# Substitutions in an antibody Fv against NolR

The target was the bacterial nodulation repressor NolR: MYEITPEQNEFAEAAANFLSAMANPKRLLILSSLMETEMPVGALAMRVGLSQSALSQHLSKLRAQNLVSTRRDAQTIYYSTSSEAVAKVLHTITDIFGEGLPHGRQKTAAETAGLRAAKA

The starting Fv, numbered sequentially along each chain, was: VH: EVQLVESGGGLVQPGGSLRLSCAASGFTFSYYNMHWVRQAPGKGLEWVAGIRTGTGTTYYADSVKGRFTISADTSKNTAYLQMNSLRAEDTAVYYCARSLIFVPTALAYWGQGTLVTVSS VL: DIQMTQSPSSLSASVGDRVTITCRASQFVNKLRLAWYQQKPGKAPKLLIYGASLLQSGVPSRFSGSGSGTDFTLTISSLQPEDFATYYCQQSDGGLFTFGQGTKVEIK

In silico complex, binder last:
């Protein structure tokens, strides 16, 4: 007899699928860019430093979880996001890590020197 | 701790020039968009200019295009606003502000402001 | 050119009152690009709400935001003495930002 209910299992599966769609450096940057403005594929590829084919694969994963939307204007397809869940998770990640990278990664000497010079 | 410190405000005659600085600390400067927002005495907030510090891409309000230039020096963690051809209506407190890292549509961190007075 | 118009321009209310401030855009605004700010006299603005409805860290839960499209609302469910301030909505798109003209809230 399980102590975890069927409803708890179903929620965990949906949450894991959502988190898995976001769990990639390029997909985080794609979502952040679309938070700022809607973009056609070519411009978005240039923004995040991907080939259009690699970007298309990432966008497919995001569309599968309804994290991005499309609209067509003639031959151009524009991507956007209106997912509050994405905005909240991205902001929460920033809060957890204090506006920086996880503690297990060392800052470069230039980054450290720049911060100290600005405060001095 | 994120800190933004503006400087360079003062009294200047119409037609004159002034350069504002925003010294930043507590974060990796090149990862963020930086902004200038002004507030005339007794008036509301007016966005002036923004810059993607990592790429140098700039944006301007129509009211300041051709007269103001935003720039950033990532080696000094400092954003600048060069203001030329100043007018009386440019009189304001000028705030430096920074967006959230993954939610670039909101300005979470603000400096104390620096007063610019354009008067004969 | 998108314009953001707040209503009312000012209001007076008593401690404990529910206060509602509206912000109307001249054209469609993606709600994820809509923010609300509080500014007390002599201070820099403080972010309250991002994404139209999401509460910034450290902001009391009596503040809430709602809306989409062209109509957005900031609500203070039970006004406190420290809520005396001016409130601004703000939208952005493509790197361009626009603030509403502000709403001054005075405590009786």
């Amino acid at each position: 007899m399980y102590e975890i209910t069927p409803e708890q299992n179903e929620f965990a599966e949906a949450a894991a699928n959502f988190l898995s769609a976001m769990a990639n450096p390029k997909r985080l940057l794609i979502l952040s860019s679309l938070m700022e403005t809607e973009m056609p594929v070519g411009a978005l590829a240039m923004r995040v430093g991907l080939s259009q084919s690699a970007l298309s694969q990432h966008l497919s994963k995001l569309r599968a979880q309804n994290l991005v939307s499309t609209r067509r204007d003639a031959q151009t397809i524009y991507y956007s996001t209106s997912s509050e869940a994405v905005a909240k998770v991205l902001h929460t990640i920033t809060d957890i890590f204090g506006e920086g990278l996880p503690h297990g990664r060392q800052k470069t000497a230039a980054e450290t020197a720049g911060l100290r010079a600005a405060k001095a | 701790e994120v800190q933004l410190v503006e400087s360079g405000g003062g009294l200047v005659q119409p037609g004159g020039s002034l350069r504002l600085s925003c010294a930043a600390s507590g974060f990796t400067f090149s990862y963020y968009n930086m902004h200038w927002v002004r507030q005339a005495p007794g008036k509301g907030l007016e966005w002036v200019a923004g810059i993607r510090t990592g790429t140098g891409t700039t944006y301007y309000a129509d009211s300041v295009k051709g007269r103001f230039t935003i720039s950033a020096d990532t080696s000094k963690n400092t954003a600048y606003l060069q203001m030329n051809s100043l007018r009386a209506e440019d009189t304001a407190v000028y705030y430096c502000a920074r967006s959230l890292i993954f939610v670039p549509t909101a300005l979470a961190y603000w400096g104390q402001g620096t007063l610019v007075t354009v008067s004969s | 050119d998108i314009q953001m118009t707040q209503s009312p321009s000012s209001l007076s209310a008593s401690v404990g009152d529910r206060v509602t401030i509206t912000c109307r855009a001249s054209q469609f605004v993606n709600k994820l690009r809509l923010a609300w700010y509080q500014q007390k006299p002599g201070k820099a603005p403080k972010l309250l709400i991002y994404g139209a409805s999401l509460l910034q860290s450290g902001v009391p839960s009596r503040f809430s935001g709602s809306g989409s499209g062209t109509d957005f609302t900031l609500t203070i469910s039970s006004l406190q003495p420290e809520d005396f301030a001016t409130y601004y909505c703000q939208q952005s798109d493509g790197g361009l930002f626009t603030f509403g003209q502000g709403t001054k809230v005075e405590i009786k």

Every structure and every change in binding described here was computed rather than measured.

## Heavy Tyr32 to His and light Gly94 to Phe

Heavy Tyr32, which hydrogen-bonded to target Glu99, became His, and light Gly94, paired backbone to backbone with target Glu36, became Phe. For this candidate, predicted affinity held roughly steady, and the starting Fv remained the parent sequence. The histidine bonded to the backbone of target Gly98 instead, while the phenylalanine kept the backbone pairing and rested on target Thr37. The substitutions may have been neutral or may have offset each other.

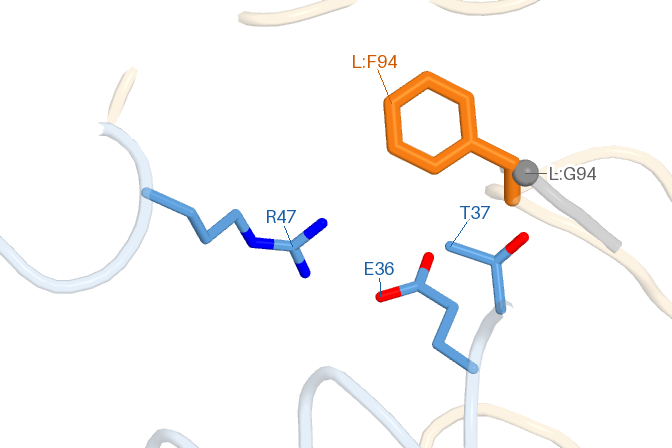
Light Gly94 to Phe, with the old residue gray, the new one orange, and target Glu36, Thr37 and Arg47 blue. These views use one predicted model apiece and draw its polar contacts as dashes; a bond that most other predictions lack is treated as absent in the text.

## Light Asn30 to Trp and light Ser57 to Asn

Trp replaced light Asn30, which hydrogen-bonded to the backbone of target Thr81, and Asn replaced light Ser57, which bonded to target Asp95. Introduced into the parent sequence, the pair produced a large loss in predicted binding. The complex could not be modelled reliably, so I can only suspect that the bigger side chains disrupted one or both bonds.

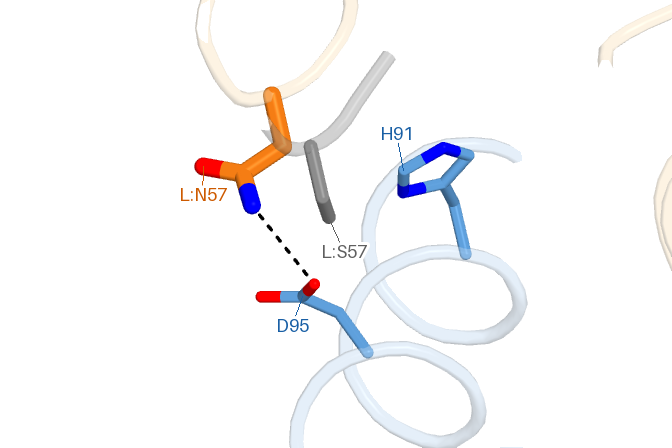
Light Ser57 to Asn, with target His91 and Asp95.

## Heavy Arg52 to Phe and light Lys31 to Arg

Heavy Arg52, salt-bridged to target Glu36 but near the like charge of target Arg47, became Phe. Light Lys31, which lay against target Glu84 in another salt bridge, became Arg. These substitutions were predicted to render the Fv far less potent at binding NolR. No trustworthy pose emerged, but losing the heavy-chain salt bridge may have outweighed any relief of repulsion.

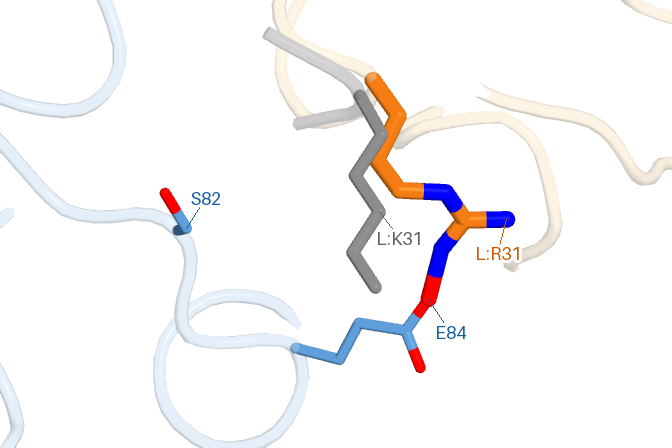
Light Lys31 to Arg, with target Ser82 and Glu84.

## Heavy Tyr31 to Met and light Asn30 to Val

Met replaced heavy Tyr31, which only grazed target Arg105, and Val replaced light Asn30, the partner of the target Thr81 backbone. Against the parent sequence, this candidate lost heavily on predicted affinity, and its placement was uncertain. A valine side chain cannot hydrogen-bond, which offers one plausible explanation.

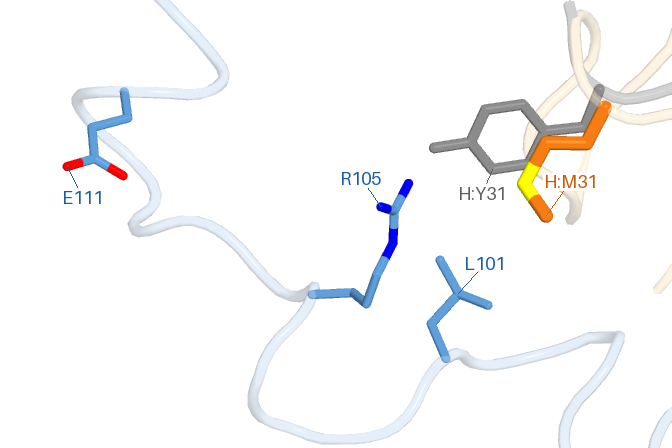
Heavy Tyr31 to Met, with target Leu101, Arg105 and Glu111.

## Heavy Thr105 to Leu and light Asn30 to Trp

Heavy Thr105, in marginal contact with target Met35 and Glu36, became Leu, while light Asn30, bonded to target Thr81, again became Trp. Predicted affinity declined sharply, with no dependable structure to inspect. Every candidate lacking light Asn30 had fared this way, suggesting that its amide mattered, although it was never substituted alone.

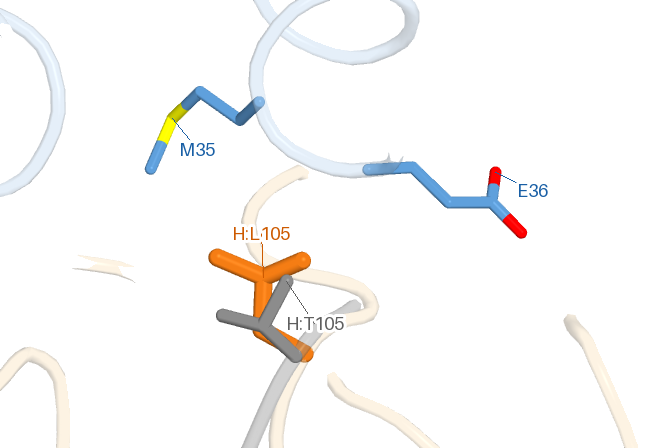
Heavy Thr105 to Leu, with target Met35 and Glu36.

## Heavy Tyr31 to Asn and heavy Thr105 to Val

Asn replaced heavy Tyr31, at the fringe near target Arg105, and Val replaced heavy Thr105, which brushed target Met35 and Glu36. Together they produced a gain in predicted binding, and both were carried forward.

Heavy Asn31 made no stable contact, whereas heavy Val105 packed against target Met35. Heavy Val103 and light Leu32 gave up their packing on that methionine, and heavy Leu100 loosened from target His91. Valine exchanges threonine's hydroxyl for a methyl, which probably suited the nonpolar neighbour, though either substitution could have supplied the gain.

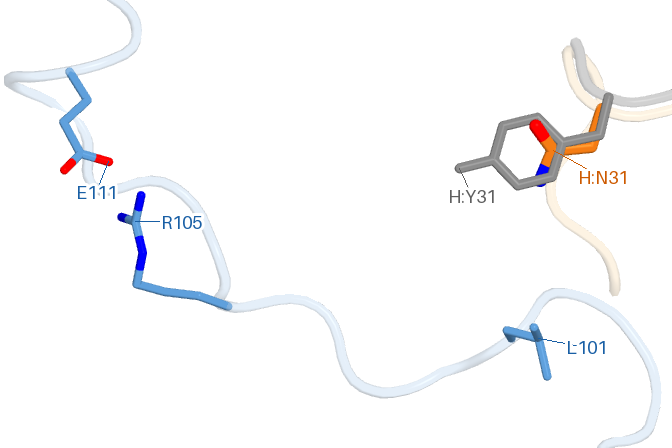
Heavy Tyr31 to Asn, with target Leu101, Arg105 and Glu111.

## Heavy Leu100 to Pro

Heavy Leu100 in CDR-H3, now scarcely reaching target His91, became Pro. This substitution alone rendered the Fv a more potent binder in the prediction and joined the parent sequence.

The proline sat against target Thr94. New packing appeared between heavy Phe102 and target Leu28, heavy Tyr32 and target Gly98, and light Tyr50 and target Ala87. Heavy Ile101 left target Thr94, and hydrogen bonds disappeared from heavy Tyr32 to target Glu99 and from the heavy Phe102 backbone to target Ser32. Proline's restricted backbone probably reseated the loop, gaining packing worth more than those bonds.

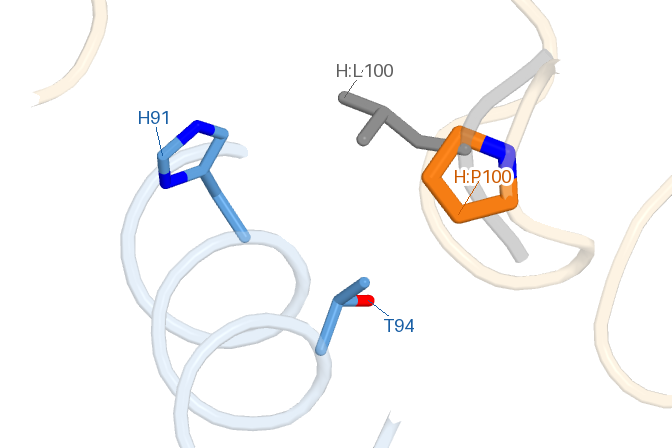
Heavy Leu100 to Pro, with target His91 and Thr94.

## Heavy Asn31 to Asp and light Arg33 to Val

Heavy Asn31, now skimming target Phe97 and Gly98, became Asp, and light Arg33 became Val. That CDR-L1 arginine had hydrogen-bonded to the backbone of target Leu34, Met35 and Glu36 while lying along Met35 to Thr37. The candidate lost to the parent sequence on predicted affinity. The aspartate found no steady partner, and the valine kept only packing on target Glu36. Arginine's long reach and multiple donors suit backbone carbonyls at a helix end, so their removal was the likelier cause.

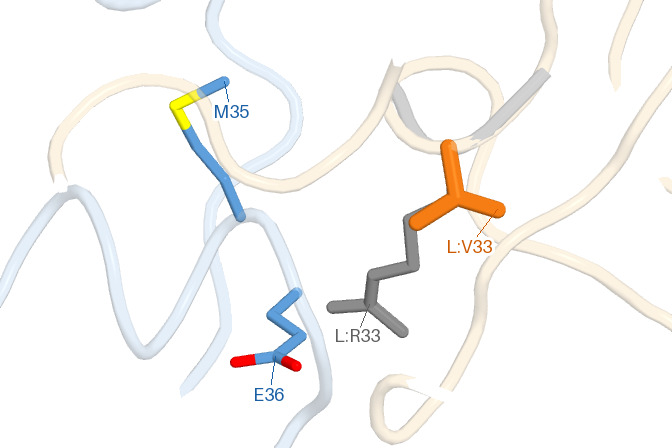
Light Arg33 to Val, with target Met35 and Glu36 and the old Fv overlaid on the new pose.

## Heavy Pro104 to Asn and light Asp93 to Ala

Asn replaced heavy Pro104, which rested on target Ser32 and Glu36, and Ala replaced light Asp93, then just touching target Glu36 and Thr37. For this pair, computed affinity declined steeply. The asparagine packed against and hydrogen-bonded to target Glu36, which the alanine only grazed, but heavy Phe102 came off target Leu28 and Ile93. The proline may have been holding CDR-H3 in shape for that packing.

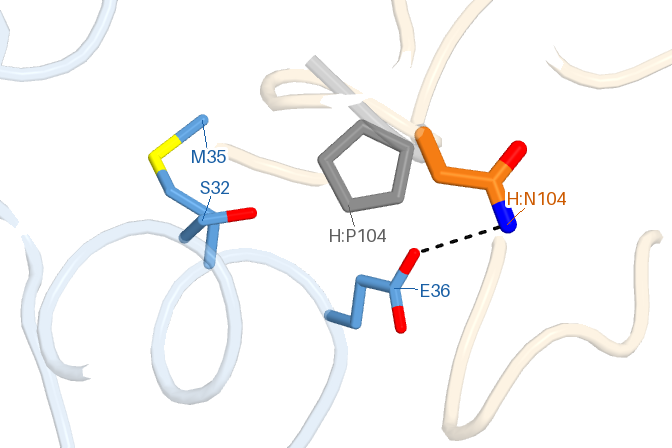
Heavy Pro104 to Asn, with target Ser32, Met35 and Glu36.

## Heavy Phe102 to Thr and light Leu54 to Phe

Heavy Phe102, nestled among target Leu28, Leu90 and Ile93, became Thr, and light Leu54, against target Glu84 and Lys88, became Phe. In the parent sequence, these produced a loss in predicted binding. Light Phe54 kept the same partners, while heavy Thr102 hydrogen-bonded to target Thr94 and, through its backbone, target Ser32. Those bonds apparently did not repay the lost hydrophobic contact.

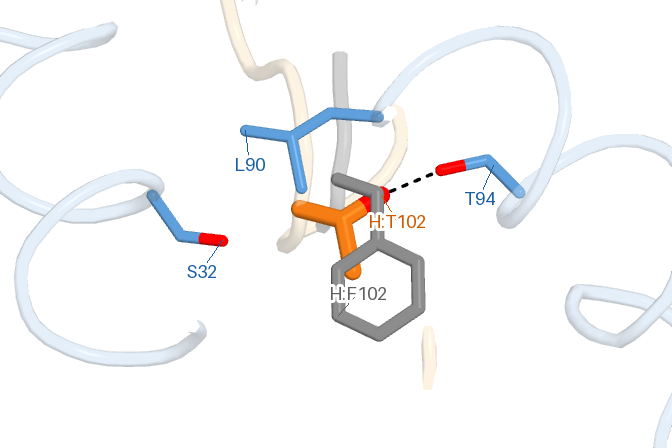
Heavy Phe102 to Thr, with target Ser32, Leu90 and Thr94 and the old Fv overlaid on the new pose.

## Heavy Gly26 to Ser and light Ser57 to Tyr

Ser replaced heavy Gly26, at the edge of target Glu99, and Tyr replaced light Ser57, hydrogen-bonded to target Asp95. The pair rendered the modelled Fv less potent at binding. Heavy Ser26 had no lasting contact, and the tyrosine lay against target His91 and Asp95 without the bond. A short hydroxyl side chain may have suited that carboxylate better, although heavy Tyr32 also lost its packing on target Gly98.

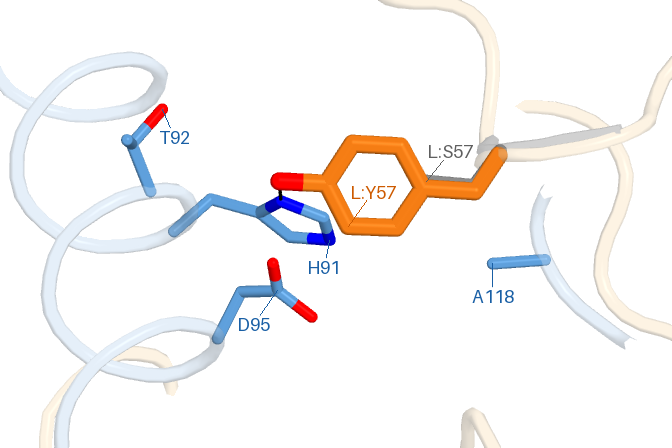
Light Ser57 to Tyr, with target His91, Thr92 and Asp95 and the old Fv overlaid on the new pose.

## Heavy Phe102 to Leu and light Val29 to Ile

Heavy Phe102, on target Leu28, Leu90 and Ile93, became Leu, and light Val29, with no steady target contact, became Ile. This candidate won on predicted affinity and became the parent sequence.

The leucine retained target Leu28 and Leu90, and the isoleucine likewise lacked a steady partner, as the valine had. Light Asp93 regained a hydrogen bond to target Thr37, while light Arg33 stopped packing on target Met35. Leucine may have fitted the patch more comfortably, or isoleucine may have adjusted CDR-L1, but the contacts did not clearly explain the gain.

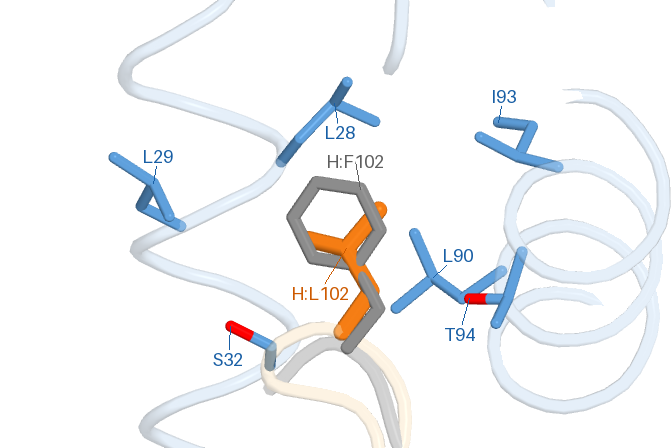
Heavy Phe102 to Leu, with target Leu28, Leu29, Ser32, Leu90, Ile93 and Thr94.

## Heavy Phe27 to His and light Arg33 to Asn

His replaced heavy Phe27, which leaned on target Glu99, and Asn replaced light Arg33, still bonded to the backbone of target Leu34 to Glu36. Predicted affinity declined. In a shifted pose, the histidine only brushed target Glu99 and Gly100, the asparagine bonded only to the target Met35 backbone, and heavy Leu102 left target Leu28. Again, a shorter side chain seemed unable to stand in for the arginine.

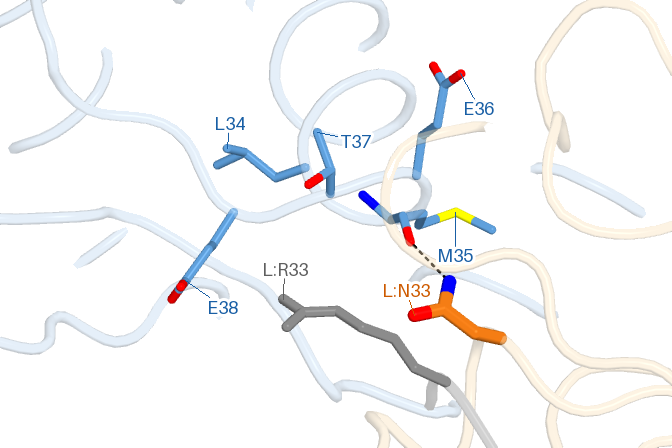
Light Arg33 to Asn, with target Leu34 through Glu38.

## Heavy Val103 to Leu and light Leu32 to Asn

Heavy Val103, against target Leu90 and His91, became Leu, and light Leu32, covering target Met35 and Thr81 to Glu84, became Asn. Together they produced a large loss in computed binding. The Fv shifted, with heavy Leu103 on target Met35, Ala87 and His91, and light Asn32 touching target Met35 and Ser82 and bonding to the Thr81 backbone. CDR-H3 lost its packing on target Leu28 and Ser32. Extra bulk in that loop, reduced nonpolar coverage from the light chain, or both could have been responsible.

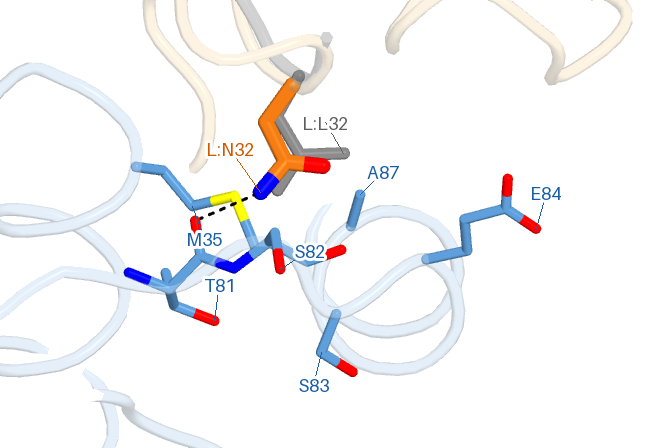
Light Leu32 to Asn, with target Met35, Thr81 through Glu84, and Ala87.

## Heavy Pro100 to Asn and heavy Pro104 to His

Asn replaced heavy Pro100, on target Thr94, and His replaced heavy Pro104, on target Ser32 and Glu36. These substitutions left the Fv a weaker predicted binder. The asparagine still met target Thr94 and the histidine target Glu36, but the pose moved, and heavy Leu102 traded target Leu28 for a backbone hydrogen bond to target Ser32. This partly reversed the rearrangement seen with heavy Pro100, suggesting that the prolines acted through loop shape.

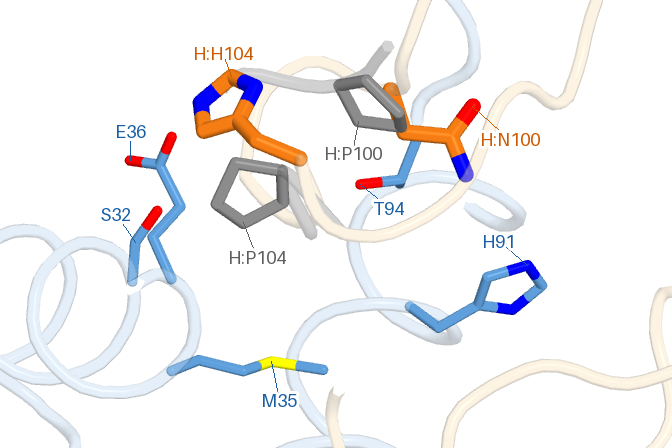
Heavy Pro100 to Asn and Pro104 to His, with target Ser32, Met35, Glu36, His91 and Thr94.

## What the predictions favor

The best design carried heavy Tyr31 to Asn, Leu100 to Pro, Phe102 to Leu and Thr105 to Val, plus light Val29 to Ile. It was predicted to bind far better than the start, with a confidently modelled interface.

Its sequence was: VH: EVQLVESGGGLVQPGGSLRLSCAASGFTFSNYNMHWVRQAPGKGLEWVAGIRTGTGTTYYADSVKGRFTISADTSKNTAYLQMNSLRAEDTAVYYCARSPILVPVALAYWGQGTLVTVSS VL: DIQMTQSPSSLSASVGDRVTITCRASQFINKLRLAWYQQKPGKAPKLLIYGASLLQSGVPSRFSGSGSGTDFTLTISSLQPEDFATYYCQQSDGGLFTFGQGTKVEIK

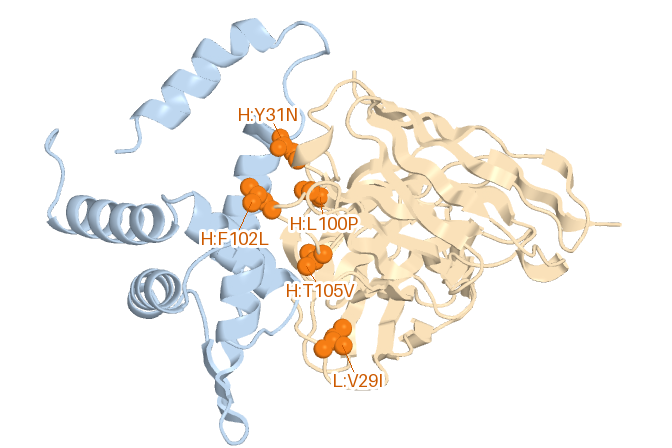
The final complex, with NolR pale blue, the Fv pale orange and the substituted side chains as orange spheres.

The predictions favored a nonpolar, conformationally restricted CDR-H3 against the NolR helices. That meant prolines at heavy 100 and 104, leucine at heavy 102 on target Leu28 and Leu90, and compact valines at heavy 103, on target Leu90 and His91, and heavy 105, on target Met35. Only heavy Pro100 was tested in isolation.

Around that loop, they favored light Asn30 and Arg33 hydrogen-bonding to the target backbone, nonpolar light Leu32 across target Thr81 to Glu84, and small, polar light Ser57 at target Asp95. Heavy Arg52 and light Lys31 supplied positive charges for target Glu36 and Glu84, respectively. The paired substitutions argued against replacing these residues, removing the prolines or making heavy 102 polar. In particular, a new hydrogen bond was repeatedly a poor predicted trade for packing on target Leu28.